The target is a stress responsive protein from Bacillota: MITHIVVLKLNDTSKDGIDEMKNRLLGMKGEIEYLQDITVGVDFMHAPISYDIVMIAHFDSKEDLDAYIAHPVHVEVGRYIEEIQAKVVAIDFEL

The starting binder is an antibody Fv: VH: QVQLQESGPELVKPGASVKISCKASGYLLTFSATSWVKQSNGKSLEWIGIIDLQFGLTNYNQKFKGKATLTVDQASSTAYMQLNSLTSEDSAVYYCVRYSFFLGYPSYWGQGTTLTVSS VL: DIVLTQSPSSIYASLGERVTLTCKASQDIGNVLNWFQQKPGKSPKTLIYRTSQLLDGVPSRFSGGGSGQDYSLTISSLEFEDIGIYYCLQAYSEPLTFGGGTRLEIK

Predicted starting complex, target first:
């Protein structure tokens, strides 16, 4: 089982800014066959080192992860993240 | 879609320094990294190092530590490589290679920068 | 450092023929292997990334496969424009390393 984690830092951390980013991430669910298990969390600590949003997803295989990455719906979310100039870090692992 | 433009050919004297640029155009470039590759005439390709565009984090091939310094300008989507203390062994074609995270790390090659070091 | 061994070093094949190139890694590289083509006097062009993903604009006659230590590039029907040198590149572990290349020529 592959775990895919993406953590975002936004320039606009207003409720509207956070909600828009969260909704675009959650909107991928049901549009991408392999993306059945998605969690989106919003940071509550607001420390100097804190990021703002986390997305956690699980995939059955690296092939399913590859299909997710290439999917047009995912690509459009990436374009939005670039448009708002968010900072992004990611990790992919198997346990 | 992604296009890389390197700076033009360089003719320099031994002991000098040179700075090569690599400007990217296209989309989904913010979340990318740039590698640099040396190709000597008739020789295998050698990886020099990599720098990410977001944070400027670098990793170098140990062979090129002290020879090469990698930097980026995020605003212009441009990566730079400075080569120091040039010798004739540094004469080669240098390529930049850009990897996009959001596209699953496809790689795109620049046109190459020919460096000639002669006395 | 991870050593990539390409074979054969040269292929001399007819138009329309199926051609297979191999790349063997000195350790498991987790499918993080790219293939690129370089024609004389030209910059390299990526064909395949992450073992089997075809770069946009690359003809569908190209395909990649393999896992672990053993990888291959296949041209299903050789075209005249496919002449050149083919390299594999692993990006699993730094330093990134290249194969020695396979030269493809047409009879």
């Amino acid at each position: 089982m592959i775990t895919h984690i993406v953590v975002l830092k936004l320039n606009d951390t207003s409720k509207d800014g956070i909600d828009e980013m969260k909704n675009r991430l959650l909107g991928m669910k049901g549009e991408i066959e392999y993306l059945q298990d998605i969690t989106v969390g919003v940071d509550f600590m607001h420390a100097p080192i804190s990021y703002d949003i986390v997305m956690i997803a699980h995939f059955d295989s690296k092939e399913d992860l590859d299909a997710y990455i290439a999917h047009p719906v995912h690509v459009e979310v990436g374009r939005y993240i670039e448009e708002i100039q968010a900072k992004v870090v990611a990790i992919d692992f198997e346990l | 879609q992604v296009q890389l433009q390197e700076s033009g050919p360089e003719l320099v004297k031994p002991g000098a320094s040179v700075k090569i640029s690599c400007k990217a155009s296209g989309y989904l470039l913010t979340f990318s990294a740039t590698s640099w590759v040396k190709q000597s005439n008739g020789k295998s390709l050698e990886w020099i190092g990599i720098i990410d565009l977001q944070f400027g984090l670098t990793n170098y091939n140990q062979k090129f530590k002290g020879k090469a310094t990698l930097t980026v300008d995020q605003a212009s989507s441009t990566a730079y490589m400075q080569l120091n203390s040039l010798t004739s062994e540094d004469s080669a074609v240098y390529y930049c290679v850009r990897y996009s995270f959001f596209l699953g790390y496809p790689s795109y090659w620049g046109q190459g920068t020919t460096l000639t070091v002669s006395s | 450092d991870i050593v990539l061994t390409q074979s054969p070093s040269s292929i001399y094949a007819s138009l329309g023929e199926r051609v297979t190139l191999t790349c063997k890694a000195s350790q498991d590289i987790g499918n993080v292997l790219n293939w690129f083509q370089q024609k004389p006097g030209k910059s390299p062009k990526t064909l395949i990334y992450r073992t089997s993903q075809l770069l946009d604009g690359v003809p569908s006659r190209f395909s990649g496969g393999g896992s672990g230590q053993d990888y291959s590039l296949t041209i299903s029907s050789l075209e005249f424009e496919d002449i050149g040198i083919y390299y594999c590149l692993q990006a699993y572990s730094e330093p990134l390393t290249f194969g020695g290349g396979t030269r493809l020529e047409i009879k």

The site spans a helical stretch of the target, from D66 to E82, and a neighbouring strand carrying K87, V88 and V89. Binder residues are marked HC for heavy chain or LC for light chain, and numbering is sequential along each chain. At the start, HC CDR1 lies against target G78, R79 and E82, HC CDR2 meets the strand, HC CDR3 rests on target H74, G78 and I81, and LC R50 forms a salt bridge with target D66. All structures and binding outcomes here are computed predictions, not experimental measurements.

What happens if the first trial enlarges two hydrophobic side chains, with HC L28F in CDR1 and HC F102W in CDR3?

Result: The pair is predicted to strengthen binding and gives the best design so far. HC F28 keeps leucine's contacts with target G78, R79 and E82 and also reaches V75. HC W102 still covers target H74, G78 and I81, while adding V77 and a hydrogen bond to the H74 backbone. Glycine leaves room on a helix surface for broad rings, and tryptophan has an NH donor that phenylalanine lacks. Both features may help, although the shares of the two substitutions cannot be separated.

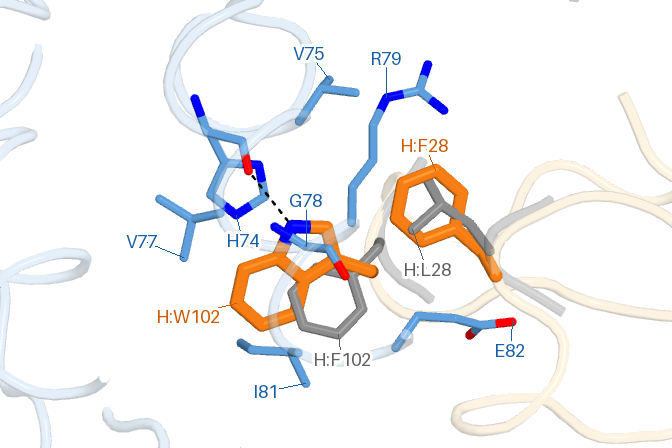
HC L28F and F102W beside target H74, V75, V77 and G78, with old side chains gray, new ones orange and target residues blue. These views use one predicted model apiece and draw its polar contacts as dashes; the text goes by what most predictions agree on, which may be fewer bonds.

How does the design respond to HC Q54W and LC Q53H, one in each CDR2?

Result: It is predicted to bind worse, so neither is kept. HC Q54 hydrogen-bonds to the backbone of target V88. Tryptophan lies against target A86 and K87 without that bond, and HC F55 loses its contact with target K87. LC H53 stays against target D66 and adds a hydrogen bond to it, which suggests that the cost arises at the strand.

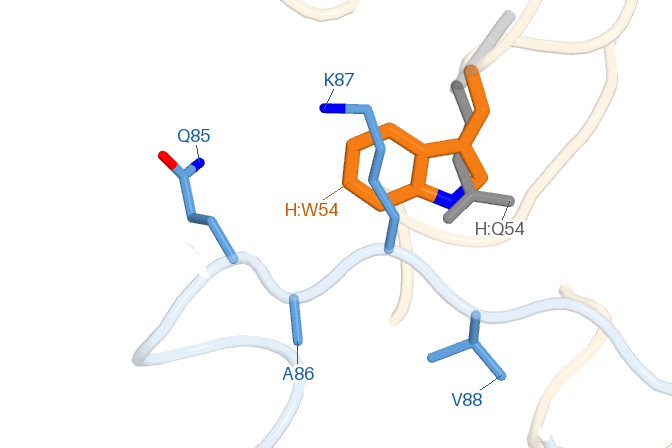
HC Q54W beside target A86, K87 and V88.

What about HC G26T in CDR1 together with LC R50W in CDR2?

Result: Affinity is expected to fall sharply, and both are dropped. HC G26 has no stable contact with the target, whereas LC R50 pairs with the negative charge of target D66. Neutral tryptophan cannot form that salt bridge, and threonine may restrict the HC loop. The variant cannot be placed reliably on the target, so both explanations are conjecture.

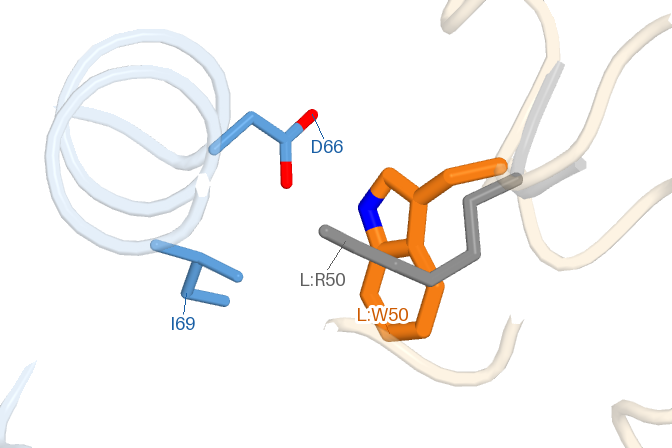
LC R50W near target D66 and I69, with the variant overlaid on the earlier design's pose.

Suppose we try HC F28T and return to the original CDR3 residue with HC W102F?

Result: This is predicted to weaken binding greatly, and the best design so far stands. No dependable binding arrangement emerges. Threonine offers the helix much less surface, and phenylalanine cannot hydrogen-bond to target H74. Since the starting design does form an interface with HC F102, the small residue at HC 28 probably contributes.

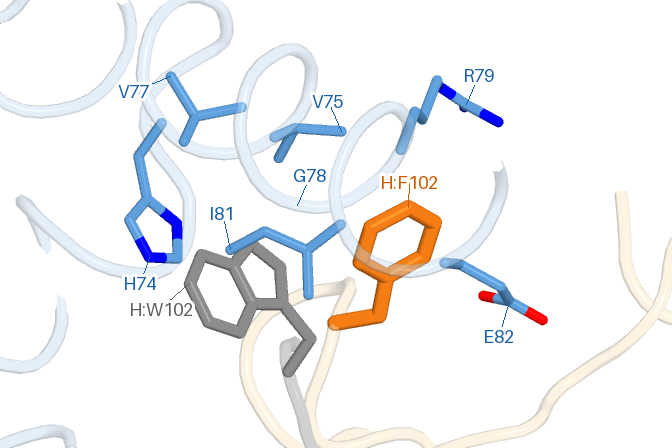
HC W102F beside target H74, V77, G78 and I81.

What follows from HC F31I in CDR1 combined with HC G104F in CDR3?

Result: The variant is predicted to bind far worse and is set aside. HC I31 touches target V88, as phenylalanine does. HC G104 only grazes target I69, and the ring replacing it finds no lasting partner, while HC F28 loses target V75. Added bulk or branching may disturb the loops, but the contacts hardly explain so large a drop.

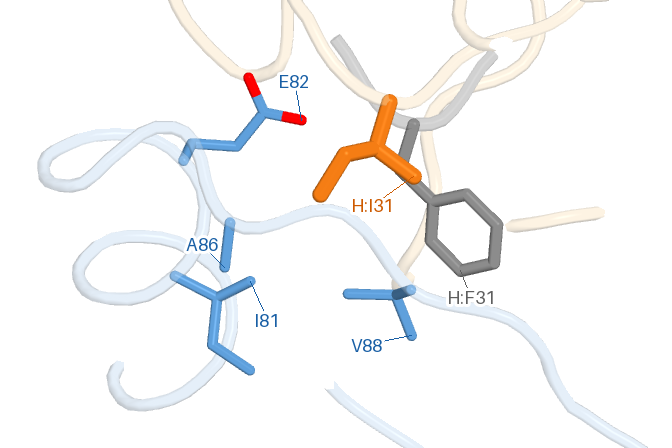
HC F31I among target I81, E82, A86 and V88.

Does it matter if a CDR3 leucine becomes polar, through HC L103N alone?

Result: The substitution is expected to reduce affinity, so leucine stays. It brushes target I69 and V75, while asparagine brushes only I69. HC W102 also loses target V77, although HC F31 gains target E82. A polar amide probably suits this hydrophobic patch less well and may unsettle the adjacent tryptophan.

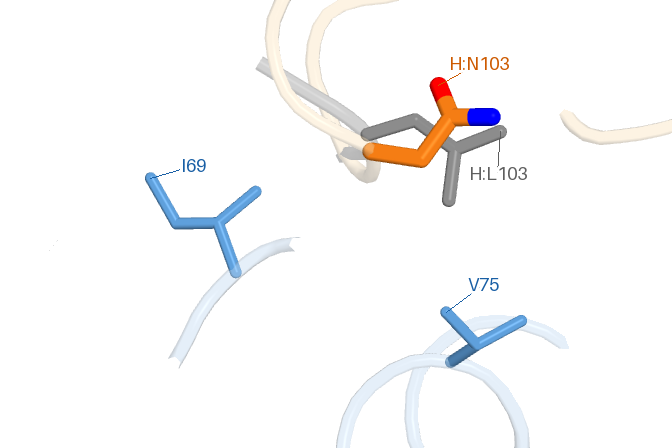
HC L103N near target I69 and V75.

And if that position takes valine, HC L103V, alongside HC T34M in CDR1?

Result: Predicted binding is weaker, and the pair is not carried forward. Valine keeps the faint contacts with target I69 and V75, and neither residue at HC 34 steadily engages the target. HC F31 even gains a contact with target E82, so the interface does not explain the loss.

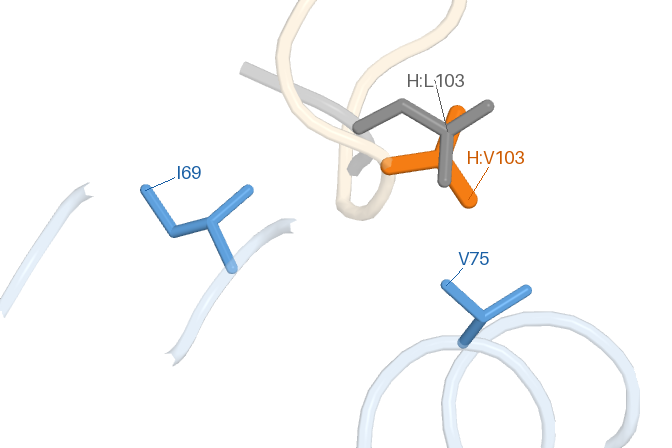
HC L103V near target I69 and V75.

What does exchanging a CDR1 ring for an aliphatic side chain, HC F31L, do on its own?

Result: It is expected to enhance affinity, and HC L31 joins the best design so far. Both side chains rest against target V88, so the credit is clear but the contacts give no reason. Perhaps the smaller leucine fits more easily between helix and strand.

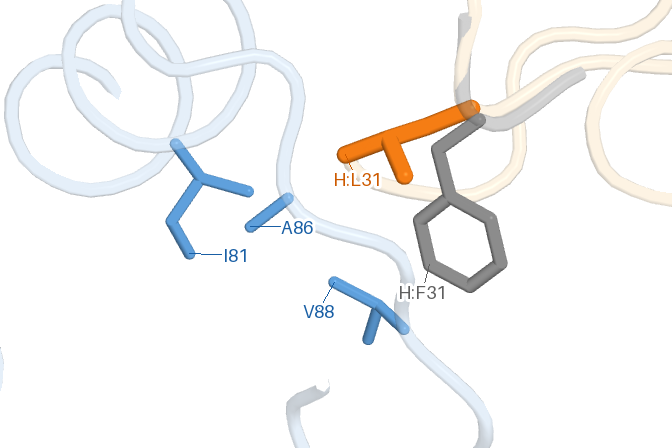
HC F31L beside target I81, A86 and V88.

How does HC T30H in CDR1 fare when paired with HC L103V?

Result: The design is predicted to bind better, and both substitutions are kept. HC T30 holds target E82 through a backbone hydrogen bond. Histidine preserves this, lies against target E82 and Q85, and hydrogen-bonds to the backbone of target A86. HC V103 still only skims target I69 and V75, and HC Y27 loses target R79. Histidine's longer polar reach is the likelier source of the gain, though it is not tested alone.

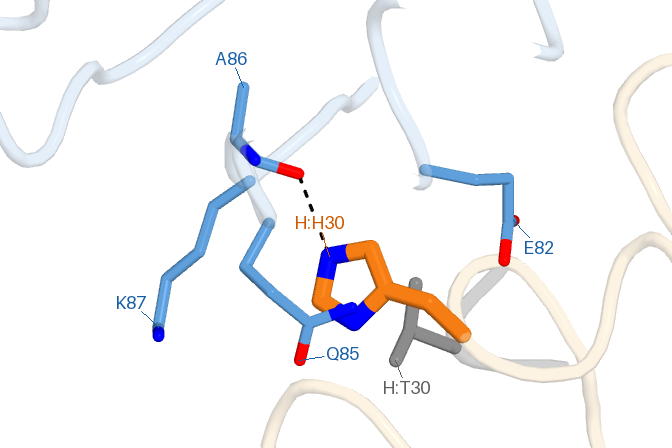
HC T30H beside target E82, Q85 and A86.

What if both CDR1 loops change, through HC F28N and LC G30W?

Result: A large loss of affinity is predicted, and neither is retained. HC F28 spreads over target V75, G78, R79 and E82, whereas asparagine makes only a glancing contact with E82. LC W30 just reaches target K62, where glycine has no stable contact. That seems poor compensation for uncovering the helix.

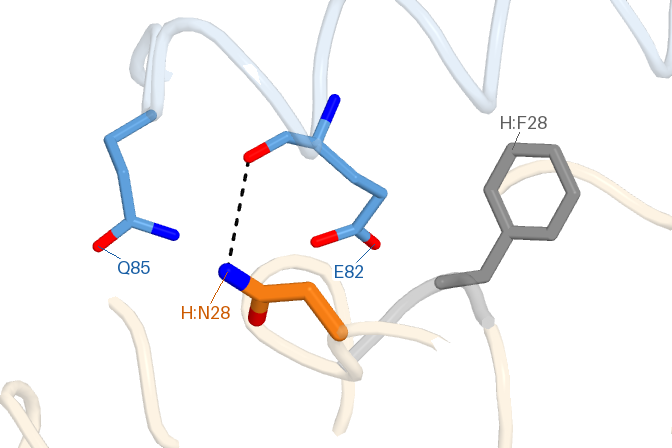
HC F28N near target E82 and Q85, with the old binder overlaid on the new pose.

Within CDR3, what is the effect of HC W102Y plus HC G104I?

Result: Together they are predicted to weaken binding substantially, and both are discarded. Tyrosine keeps target G78 and I81 but gives up tryptophan's packing against H74 and V77 and its hydrogen bonds to H74. HC I104 meets target A70, in place of glycine's light touch on I69. New contacts from HC F28 to target E82 and HC Q54 to target K87 do not make up the difference. The indole's shape, the glycine's flexibility or both may matter.

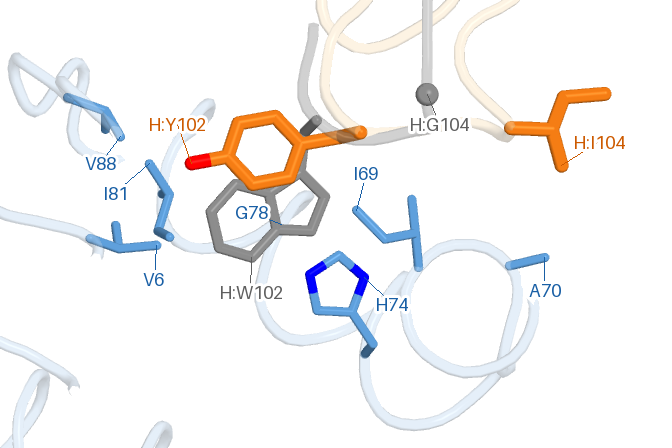
HC W102Y and G104I among target I69, A70, H74, G78 and I81.

What would you expect from HC L31I with HC W102Q?

Result: This variant is predicted to bind much worse and is not kept. Its position on the target is too uncertain to read contacts from. In the best design so far, HC L31 lies against target I81 and V88, and HC W102 covers the helix. Glutamine can donate a hydrogen bond but lacks the indole's broad face, and isoleucine branches closer to the backbone than leucine. Either could spoil the fit.

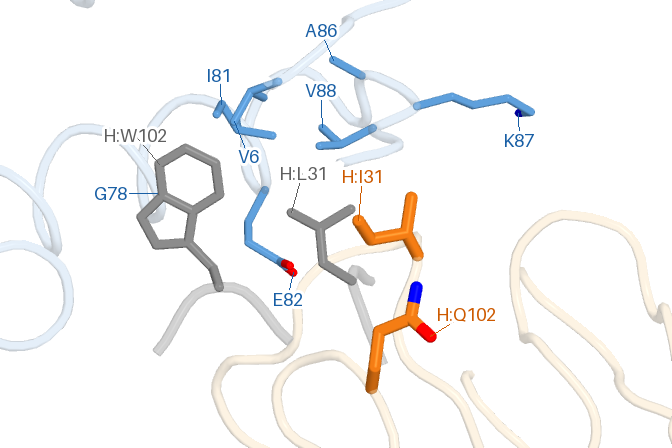
HC L31I and W102Q near target G78, I81 and V88, with the variant overlaid on the earlier design's pose.

What happens when the aromatic position moves one step along CDR1, with HC F28L and HC L29W?

Result: Binding is predicted to be far weaker, so the best design so far remains. HC 28 loses its packing along the helix and HC 29 its backbone hydrogen bond to target E82, leaving both in marginal contact with E82. HC H30 gains contacts with target I81 and E82. Because HC L28 does pack against the helix in the starting design, the bulky tryptophan may be displacing the loop.

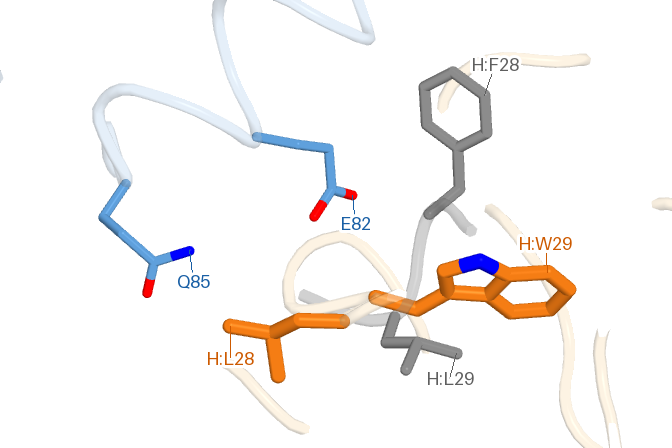
HC F28L and L29W near target E82 and Q85, with the old binder overlaid on the new pose.

How about HC L29F together with the reversion HC H30T?

Result: The pair is expected to reduce affinity greatly and is dropped. Both positions lose their backbone hydrogen bonds to target E82 and now scarcely reach it. Histidine's contacts with target Q85 and A86 disappear too. HC T30 bonds to target E82 in earlier designs, so suspicion again falls on a ring at HC 29, without proof.

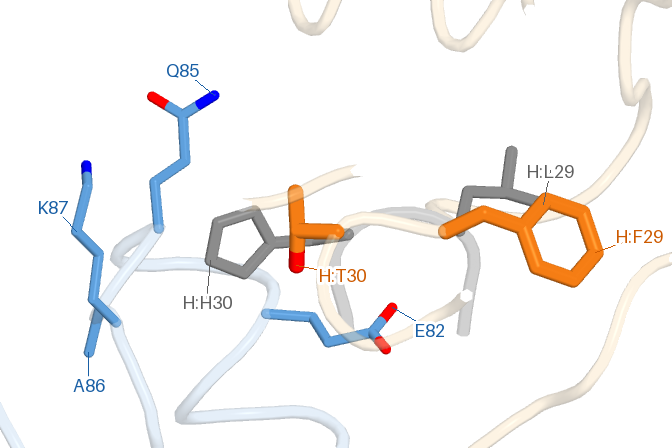
HC L29F and H30T near target E82, Q85 and A86.

Does removing a methyl group from CDR1, with HC A33G, make a difference?

Result: Predicted binding is essentially unchanged, and alanine stays. Neither residue makes a persistent contact with the target, which fits a neutral outcome.

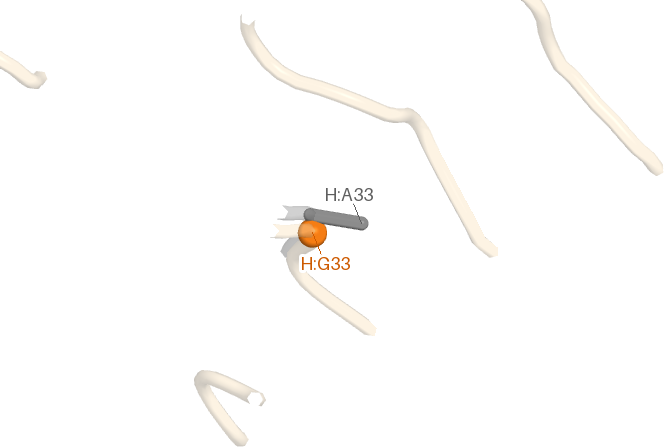
HC A33G, with no target residue close enough to be drawn.

The best design overall comes from the ninth trial. It carries HC L28F, T30H, F31L, F102W and L103V, has a confidently modelled interface, and is predicted to bind far better than the starting design.

Its sequence is: VH: QVQLQESGPELVKPGASVKISCKASGYFLHLSATSWVKQSNGKSLEWIGIIDLQFGLTNYNQKFKGKATLTVDQASSTAYMQLNSLTSEDSAVYYCVRYSFWVGYPSYWGQGTTLTVSS VL: DIVLTQSPSSIYASLGERVTLTCKASQDIGNVLNWFQQKPGKSPKTLIYRTSQLLDGVPSRFSGGGSGQDYSLTISSLEFEDIGIYYCLQAYSEPLTFGGGTRLEIK

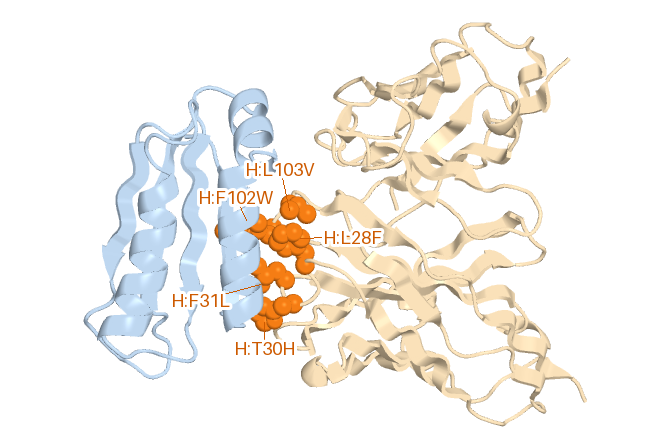
The final complex, with the target pale blue, the binder pale orange and side chains that differ from the start as orange spheres.

What, then, does this target want from a binder? The predictions favor broad aromatic side chains around target G78: phenylalanine at HC 28, and tryptophan at HC 102, where it also hydrogen-bonds to target H74. They favor a CDR1 backbone that holds target E82 through HC 29 to 31, with histidine at HC 30 reaching target Q85 and A86, and leucine at HC 31 against target I81 and V88. At the strand, HC Q54 bonds to the target V88 backbone and HC F55 covers target K87 and V89. LC R50 and LC Q53 supply charged and polar partners for target D66.

The predictions disfavor asparagine at HC 103. Less certainly, because these substitutions come in pairs, they also argue against small polar residues at HC 28, rings at HC 29, isoleucine at HC 31, bulk in place of HC G104, and giving up HC W102, HC Q54 or LC R50.